The target was the PRC-barrel protein from Thermoplasmatales archaeon E-plasma.

Target sequence: MIEISNMIDMDIYSEKAMLIGKVSDIIIDLETGAIYGILVRESNPALVDGGAPISIPYRWVKAVGDAILLRKFPSRVRIVTGSPN

Starting minibinder sequence: SERAREMVREMLEIAAAHPDVDAVVFWFRIRSEAALEAFVAELERAAAARGYDPEVAEFPDPEETEVQVMLRPRGGAESRRPRPHFRPPRDLN

Backbone model:
């Protein structure tokens, strides 16, 4: 049995065993109360432009144990809004 | 284009209906880069007009690229964590 509070700070790995980041928060669907996704405030800049904050849809989670394993994650996430300054 | 405007309008209405959350998050799939560019242009225009800061992230996939949209009120007091609202994805086509 997995409690939501126990997921905070857990490492998240891609299907290729690359560290994506740590769980910063759990995103809840406001209408159903179900887990919608996982917020990562400091992502791996090798995978995500600028190490930007991202969410991961919970349907991508393959397993939760000592860490979270995803069934997929792209090799590059591009941020398509905002100015880099 | 008309579908992009409708989607953006709906996203902003949902965000306005939930002033108690730090951000609202949406996920959807796209089939073309041109559709994504049109959507982002409309989102940035309409969100600015209503006082929201949008962030759009593209998650490429060989079969179906997914897009995350996060809407935050501009200049609002930030809580420690967003409490996003989920909306089931729809294709832009």
């Amino acid at each position: 049995m997995i409690e939501i509070s126990n997921m905070i700070d857990m490492d998240i790995y891609s299907e290729k065993a690359m560290l994506i980041g740590k769980v910063s928060d759990i995103i809840i669907d406001l209408e159903t109360g179900a887990i919608y996704g996982i917020l990562v405030r400091e992502s791996n800049p090798a995978l995500v432009d600028g190490g930007a904050p991202i969410s991961i849809p919970y349907r991508w989670v393959k397993a939760v144990g000592d860490a979270i394993l995803l069934r997929k994650f792209p090799s590059r996430v591009r941020i398509v809004t905002g100015s880099p300054n | 284009s008309e579908r992009a405007r409708e989607m953006v309008r709906e996203m902003l209405e949902i965000a306005a209906a939930h002033p108690d959350v730090d951000a609202v998050v949406f996920w959807f799939r796209i089939r073309s880069e041109a559709a994504l560019e049109a959507f982002v242009a409309e989102l940035e225009r309409a969100a600015a007009a209503r006082g929201y800061d949008p962030e759009v992230a593209e998650f490429p996939d060989p079969e179906e690229t997914e897009v995350q949209v996060m809407l935050r009120p501009r200049g609002g007091a930030e809580s420690r964590r967003p409490r996003p609202h989920f909306r089931p994805p729809r294709d832009l086509n």

Every structure and every effect on binding described here was computed, and none was measured.

The first candidate carried E58D in the binder's second strand, where the glutamate had formed both a backbone hydrogen bond and a salt bridge with target R78. The substitution was predicted to be tolerated. Aspartate kept both interactions and also rested against the arginine, so a shorter acidic side chain apparently sufficed. With no clear gain, the starting sequence remained the working design.

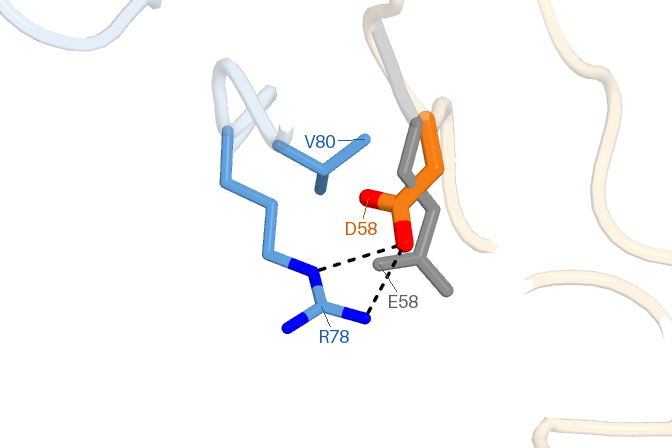
E58D beside target R78 and V80, with the old side chain in gray, the new one in orange and target residues in blue. Each close-up shows one of several predicted models, with close polar atoms joined by dashes; the description keeps to bonds found in a majority of the models.

The next candidate combined V25M in the first strand with A57E in the second. Binder V25 had grazed target Y36 and S55, while binder A57 had lain at the edge of target V77 through V80. Predicted binding was weaker, and the pair was dropped. No reliable pose emerged. Either larger side chain could have crowded the interface, but this candidate could not separate their effects.

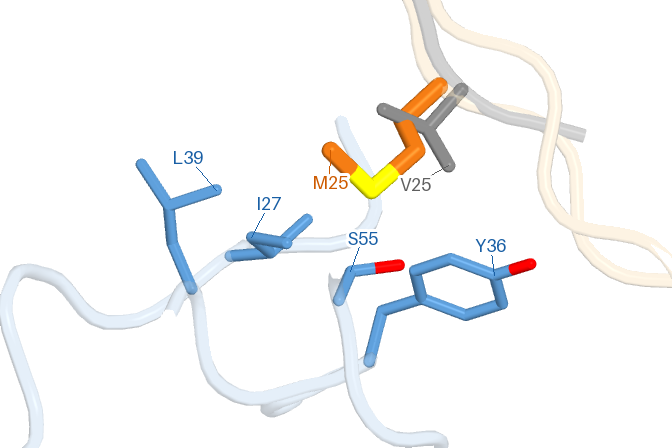
V25M overlaid on the working design's pose, near target I27, Y36, L39 and S55.

Q68Y replaced a third-strand glutamine that had lain against target S55 and hydrogen-bonded to both its backbone and its side chain. This was predicted to be severely damaging, and glutamine was retained. The variant could not be placed with confidence. A rigid, bulky tyrosine probably could not reproduce the bonds of a slender amide that can both donate and accept.

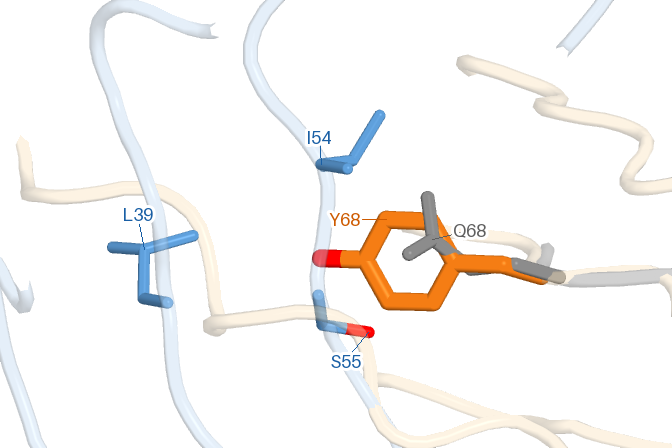
Q68Y overlaid on the working design's pose, near target L39, I54 and S55.

In the binder's second helix, L36V shortened a residue that had made no consistent contact with the target. Predicted binding was essentially unchanged, and the working design stayed as it was. Valine also stayed clear of the target, which likely explained the tolerance, although elsewhere binder E66 came to lie against target W60.

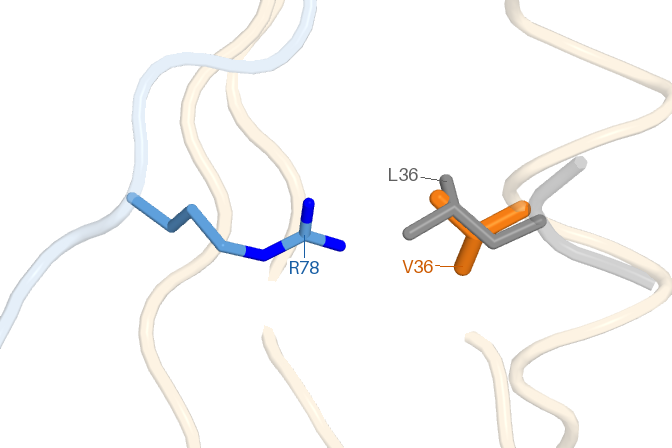
L36V, shown with target R78.

A57E was then tried alone, replacing the alanine that had only brushed target V77 through V80. It was predicted to impair binding greatly and was discarded. There was no dependable pose to inspect, but the position lay between binder V56 and E58, both paired with the target's backbone, and a long, charged side chain may have disturbed that pairing. Why the loss had been milder alongside V25M was unclear.

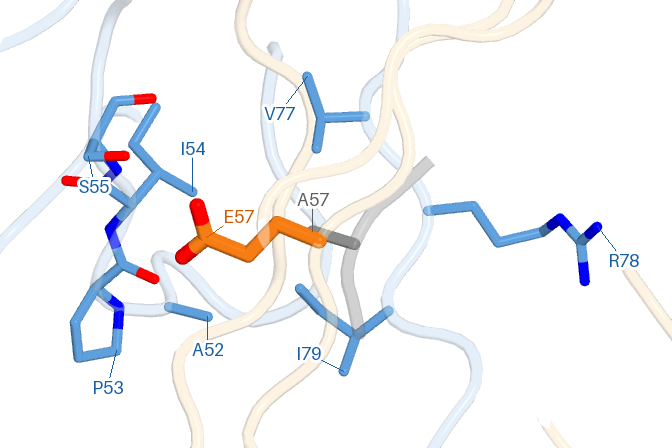
A57E overlaid on the working design's pose, near target A52 through S55 and V77 through I79.

F86G removed a fourth-strand aromatic ring that had leaned on target Y36. The substitution was predicted to strengthen binding and entered the working design. Glycine formed backbone hydrogen bonds with target I28 and L30. Nearby, binder P84 gained contact with target L39 and binder H85 with target I28, while binder E66 met target W60. Losing the ring plausibly let this strand approach closely enough to pair with the target's backbone.

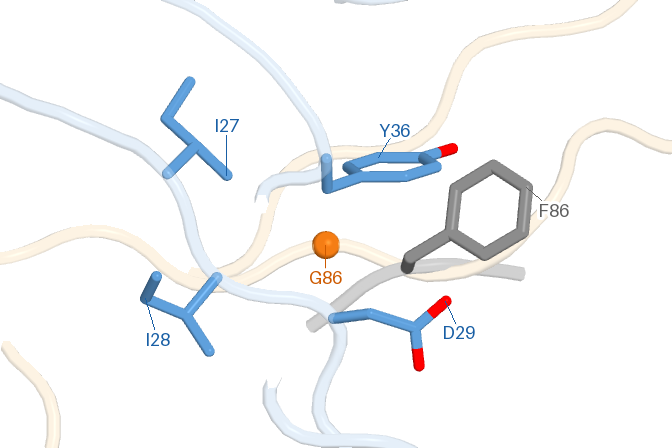
F86G beside target I27, I28, D29 and Y36.

W27V altered the first strand, where the tryptophan had nestled against target Y36, S55, I56 and P57 and made a backbone hydrogen bond to that tyrosine. Predicted binding was far weaker than for the working design, so tryptophan stayed. No trustworthy arrangement of the complex was found. Valine was probably too small to cover the surface that the indole ring had spanned.

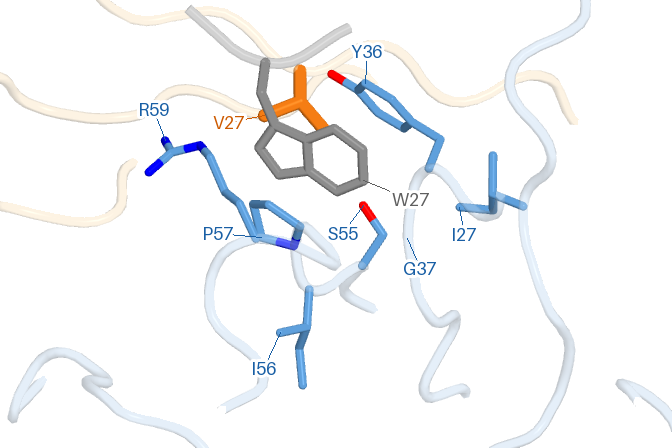
W27V among target residues including Y36, S55, I56 and P57.

Another candidate paired W27I, at the same patch around target Y36 and P57, with P60M, which replaced a loop proline resting on target P74. Together they were predicted to be highly damaging, and neither was kept. The pose was uncertain, and the loss could not be assigned to one substitution. It was, however, consistent with a branched aliphatic side chain being a poor substitute for the broad tryptophan ring.

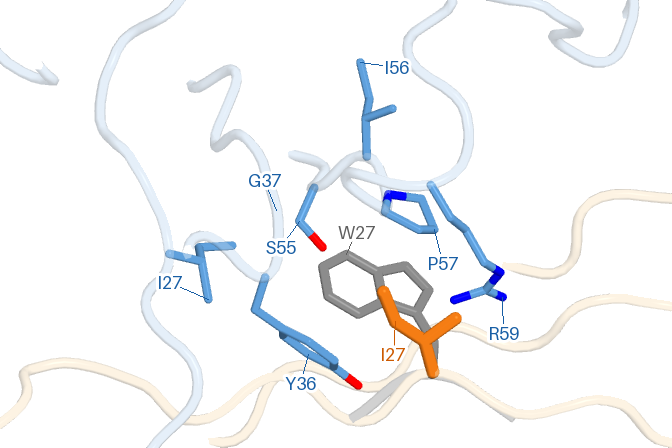
W27I overlaid on the working design's pose, near target Y36, S55, I56 and P57.

W27I was also combined with G86F, exchanging the tryptophan beside target Y36 while restoring phenylalanine where glycine had bonded to target I28 and L30. The combination was predicted to weaken binding sharply and was set aside. It yielded no convincing pose. The reversion undid an earlier predicted gain, so isoleucine's share remained unknown, but an aromatic ring at binder position 86 evidently did not make up for the missing tryptophan.

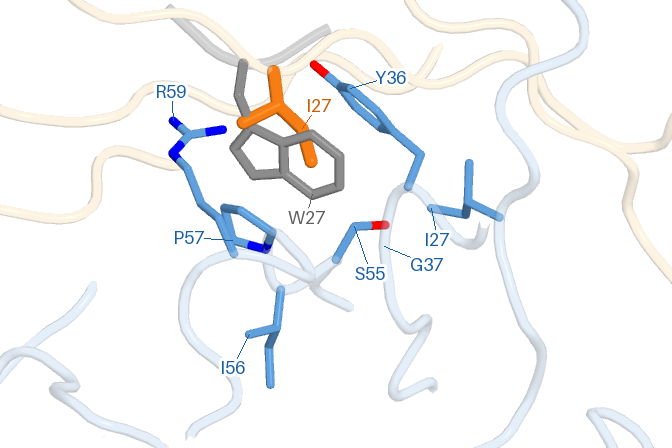
W27I with target residues including I27, Y36, S55 and P57.

F59M and R83K came together. Binder F59, in the second strand, had sat in a hydrophobic cluster of target I54, W60, F73, P74 and V77, and binder R83, in a loop, had formed a salt bridge with target D25. The pair was predicted to impair binding and was not adopted. In a shifted pose, methionine reached only target W60 and V77, lysine found no lasting partner, and binder P84 and H85 lost their contacts with target L39 and I28, respectively. Poorer filling of the cluster, the missing salt bridge or both could have been responsible.

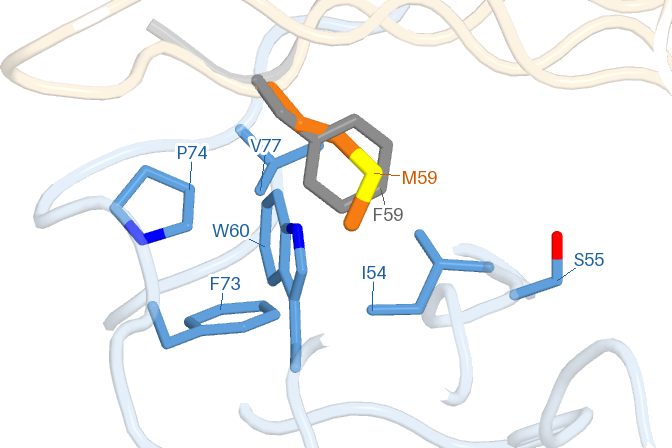
F59M among target I54, S55, W60, F73, P74 and V77.

V24T introduced a hydroxyl at a first-strand position that had lightly touched target L30. Its predicted effect was neutral, and valine was retained. Threonine made no persistent target contact. Binder E44 gained packing against target T81, while binder P84 lost target L39, and binder H85 and G86 lost their interactions with target I28. The similar size and peripheral position of the new side chain may have explained the tolerance.

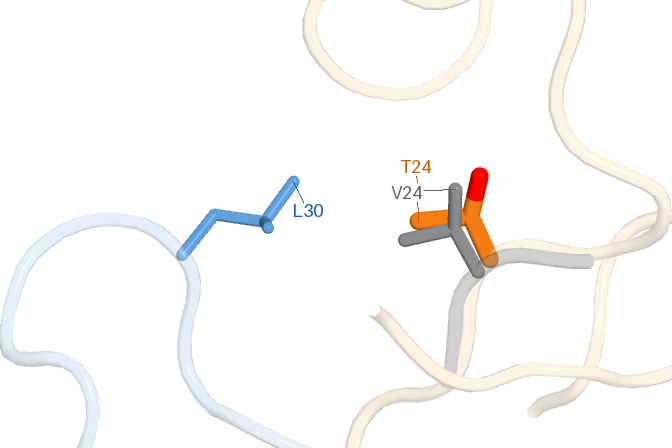
V24T, shown with target L30.

A57E returned in the company of H85L. The alanine had skirted target V77 through V80, and the fourth-strand histidine had lain against target I28 and L30. Predicted binding was much weaker, leaving the working design unchanged. The complex could not be modelled reliably. Since A57E alone had been predicted to be very damaging, it could have accounted for the result, and little was learned about leucine.

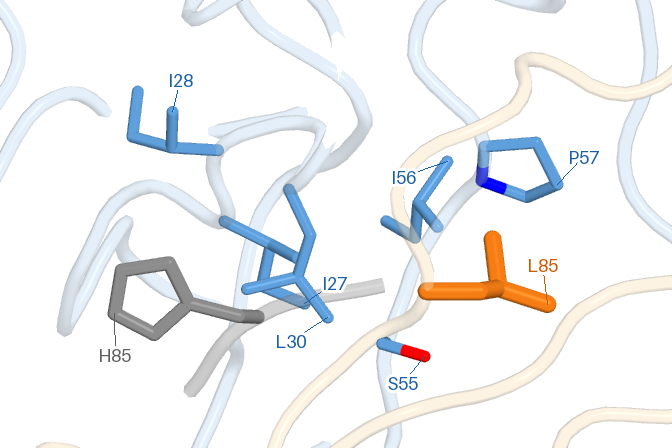
H85L overlaid on the working design's pose, with target residues including I27, I28 and L30.

A57N put an uncharged amide in place of the same alanine bordering target V77 through V80. It was predicted to weaken binding and was rejected. The pose shifted, with asparagine touching target Y36 and S55 and hydrogen-bonding to the serine. Binder E44 lost its hydrogen bond to the backbone of target G82, and binder P84 and H85 came away from target L39 and I28. Charge therefore seemed not to be the whole difficulty at this position, where a larger polar side chain of either kind appeared to fit the original arrangement poorly.

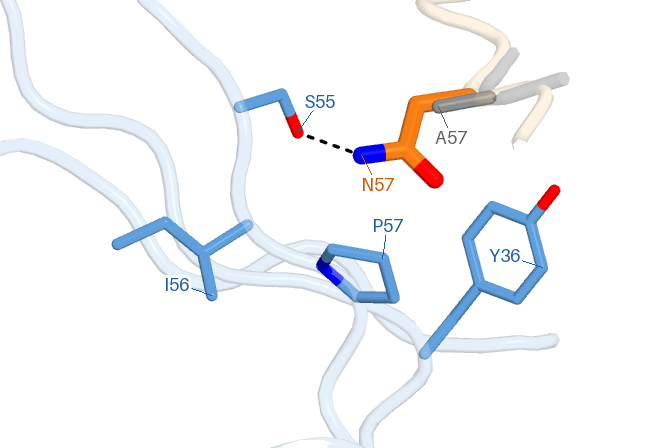
A57N near target Y36, S55, I56 and P57, with the earlier binder overlaid on the new pose.

The next candidate joined E55L in the second strand with P88D in the fourth. The glutamate had made only glancing contact with target P53, I79 and T81, as had the proline with target D29 and Y36. The pair was predicted to be strongly advantageous, and both substitutions joined the working design. Leucine settled against target P53 and G82, and aspartate hydrogen-bonded to target Y36. Binder D22 gained a salt bridge with target R41, and binder V25 and V40 met target I27 and T81, respectively, though a few contacts lapsed, including that of binder W27 with target I56. Leucine plausibly suited the nonpolar proline surface, while aspartate offered the tyrosine an acceptor, but neither substitution was tested alone.

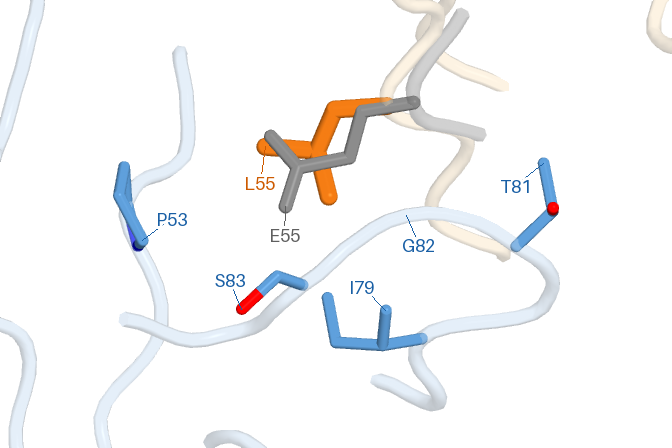
E55L beside target P53, I79, T81, G82 and S83.

P60I changed only the loop proline that had rested on target P74. It was predicted to be damaging, and proline was kept. Isoleucine touched target R76 and made backbone hydrogen bonds with target S75 and R76. However, binder F59 lost target F73, binder L55 lost target P53, and the salt bridge from binder D22 to target R41 disappeared. Proline's rigidity may have held the neighbouring strand in a position worth more than the new local bonds.

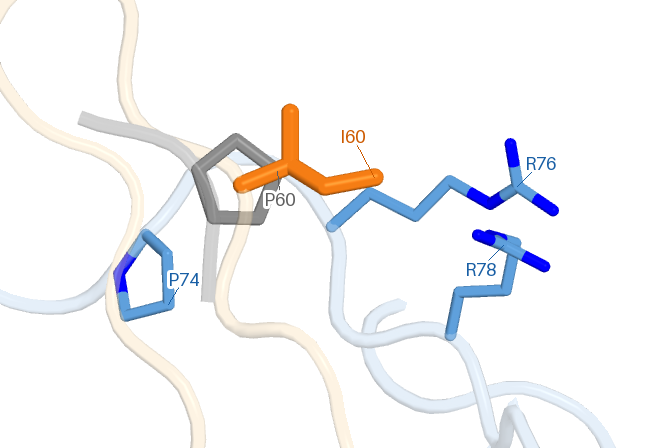
P60I beside target P74, R76 and R78.

P89L replaced a proline in the binder's terminal loop that had no regular contact with the target. The substitution was predicted to improve binding and was carried forward. Leucine made no stable contact either, but neighbouring binder D88 gained a backbone hydrogen bond to target Y36 and a salt bridge with target R59. Against that, binder D22 approached the like-charged target D25, and several interactions were lost, including the salt bridge between binder D61 and target K72. A freer backbone may have helped the adjacent aspartate settle, although these mixed changes did not clearly explain the gain.

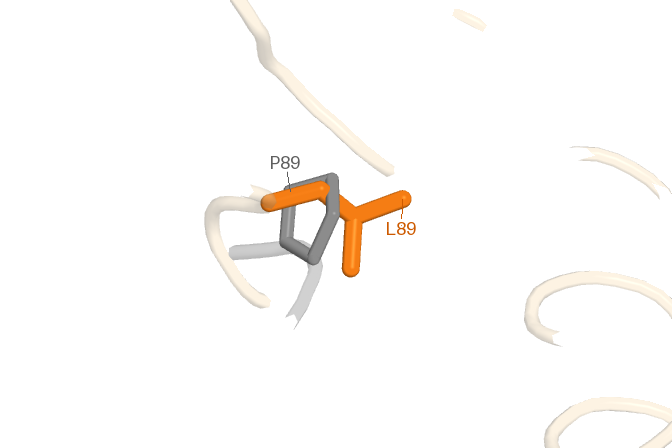
P89L, with no target residue close enough to be drawn.

L55R was tried with P60L, replacing the leucine that had contacted target P53 and G82 and the proline that had contacted target P74. Predicted binding was far weaker, and both were discarded. Arginine still touched target P53 and hydrogen-bonded to its backbone, while the new leucine lay against target R76 and paired with its backbone. Binder D22 moved away from target R41 and D25, and binder Q68 lost contact with target I54. The loop behaved much as it had with P60I, and a charge beside target P53 may have added to the cost, but the two effects were not separated.

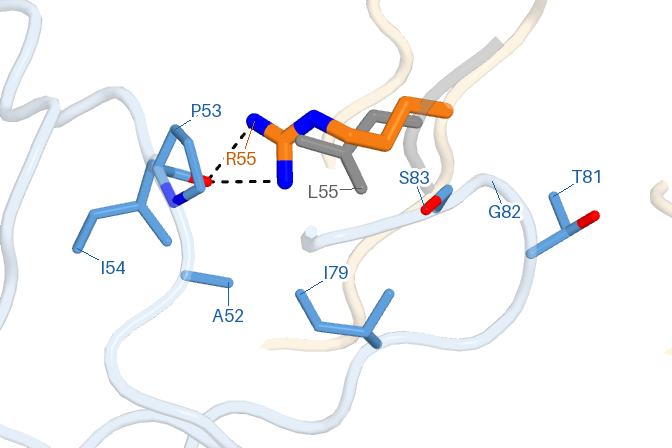
L55R among target residues including P53, I54, T81 and G82.

The best design overall carried E55L, F86G, P88D and P89L. Its interface was modelled with confidence, and its predicted binding was far stronger than that of the starting minibinder.

Final sequence: SERAREMVREMLEIAAAHPDVDAVVFWFRIRSEAALEAFVAELERAAAARGYDPLVAEFPDPEETEVQVMLRPRGGAESRRPRPHGRDLRDLN

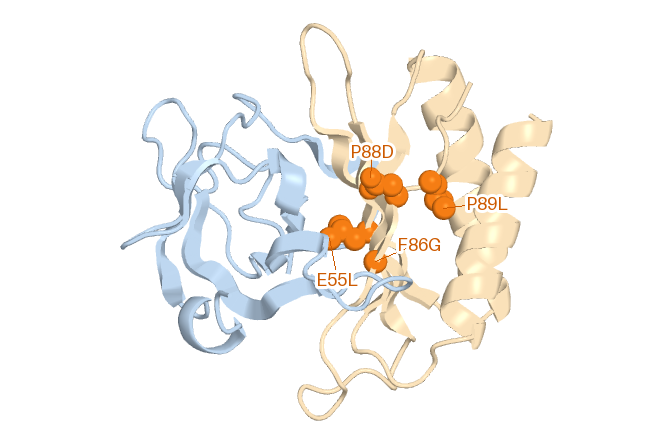
The whole final complex, with the target in pale blue, the binder in pale orange and side chains that differ from the start as orange spheres.

The predictions favored a binder that paired with two stretches of target backbone: binder V56 and E58 along target R78, V80 and T81, and binder P84 and G86 along target I28 and L30. Glycine suited binder position 86 better than phenylalanine, and either acidic residue served at position 58. The side-chain interface appeared to rest on a large aromatic at binder position 27 against target Y36 and P57, and a glutamine at binder position 68 bonding to target S55. Phenylalanine at binder position 59 filled the cluster around target W60 and F73, and arginine at binder position 83 met target D25, although these two were only changed together.

The predictions also favored, as a pair, a hydrophobic leucine at binder position 55 beside target P53 and an aspartate at binder position 88 near target Y36 and R59. Proline was preferred at binder position 60, but leucine at 89. In the binder, they argued against smaller aliphatic residues at 27, larger polar or acidic replacements for alanine at 57, and tyrosine at 68. New local hydrogen bonds brought no predicted benefit at binder positions 57 and 60, where they came with the loss of contacts across the rest of the interface.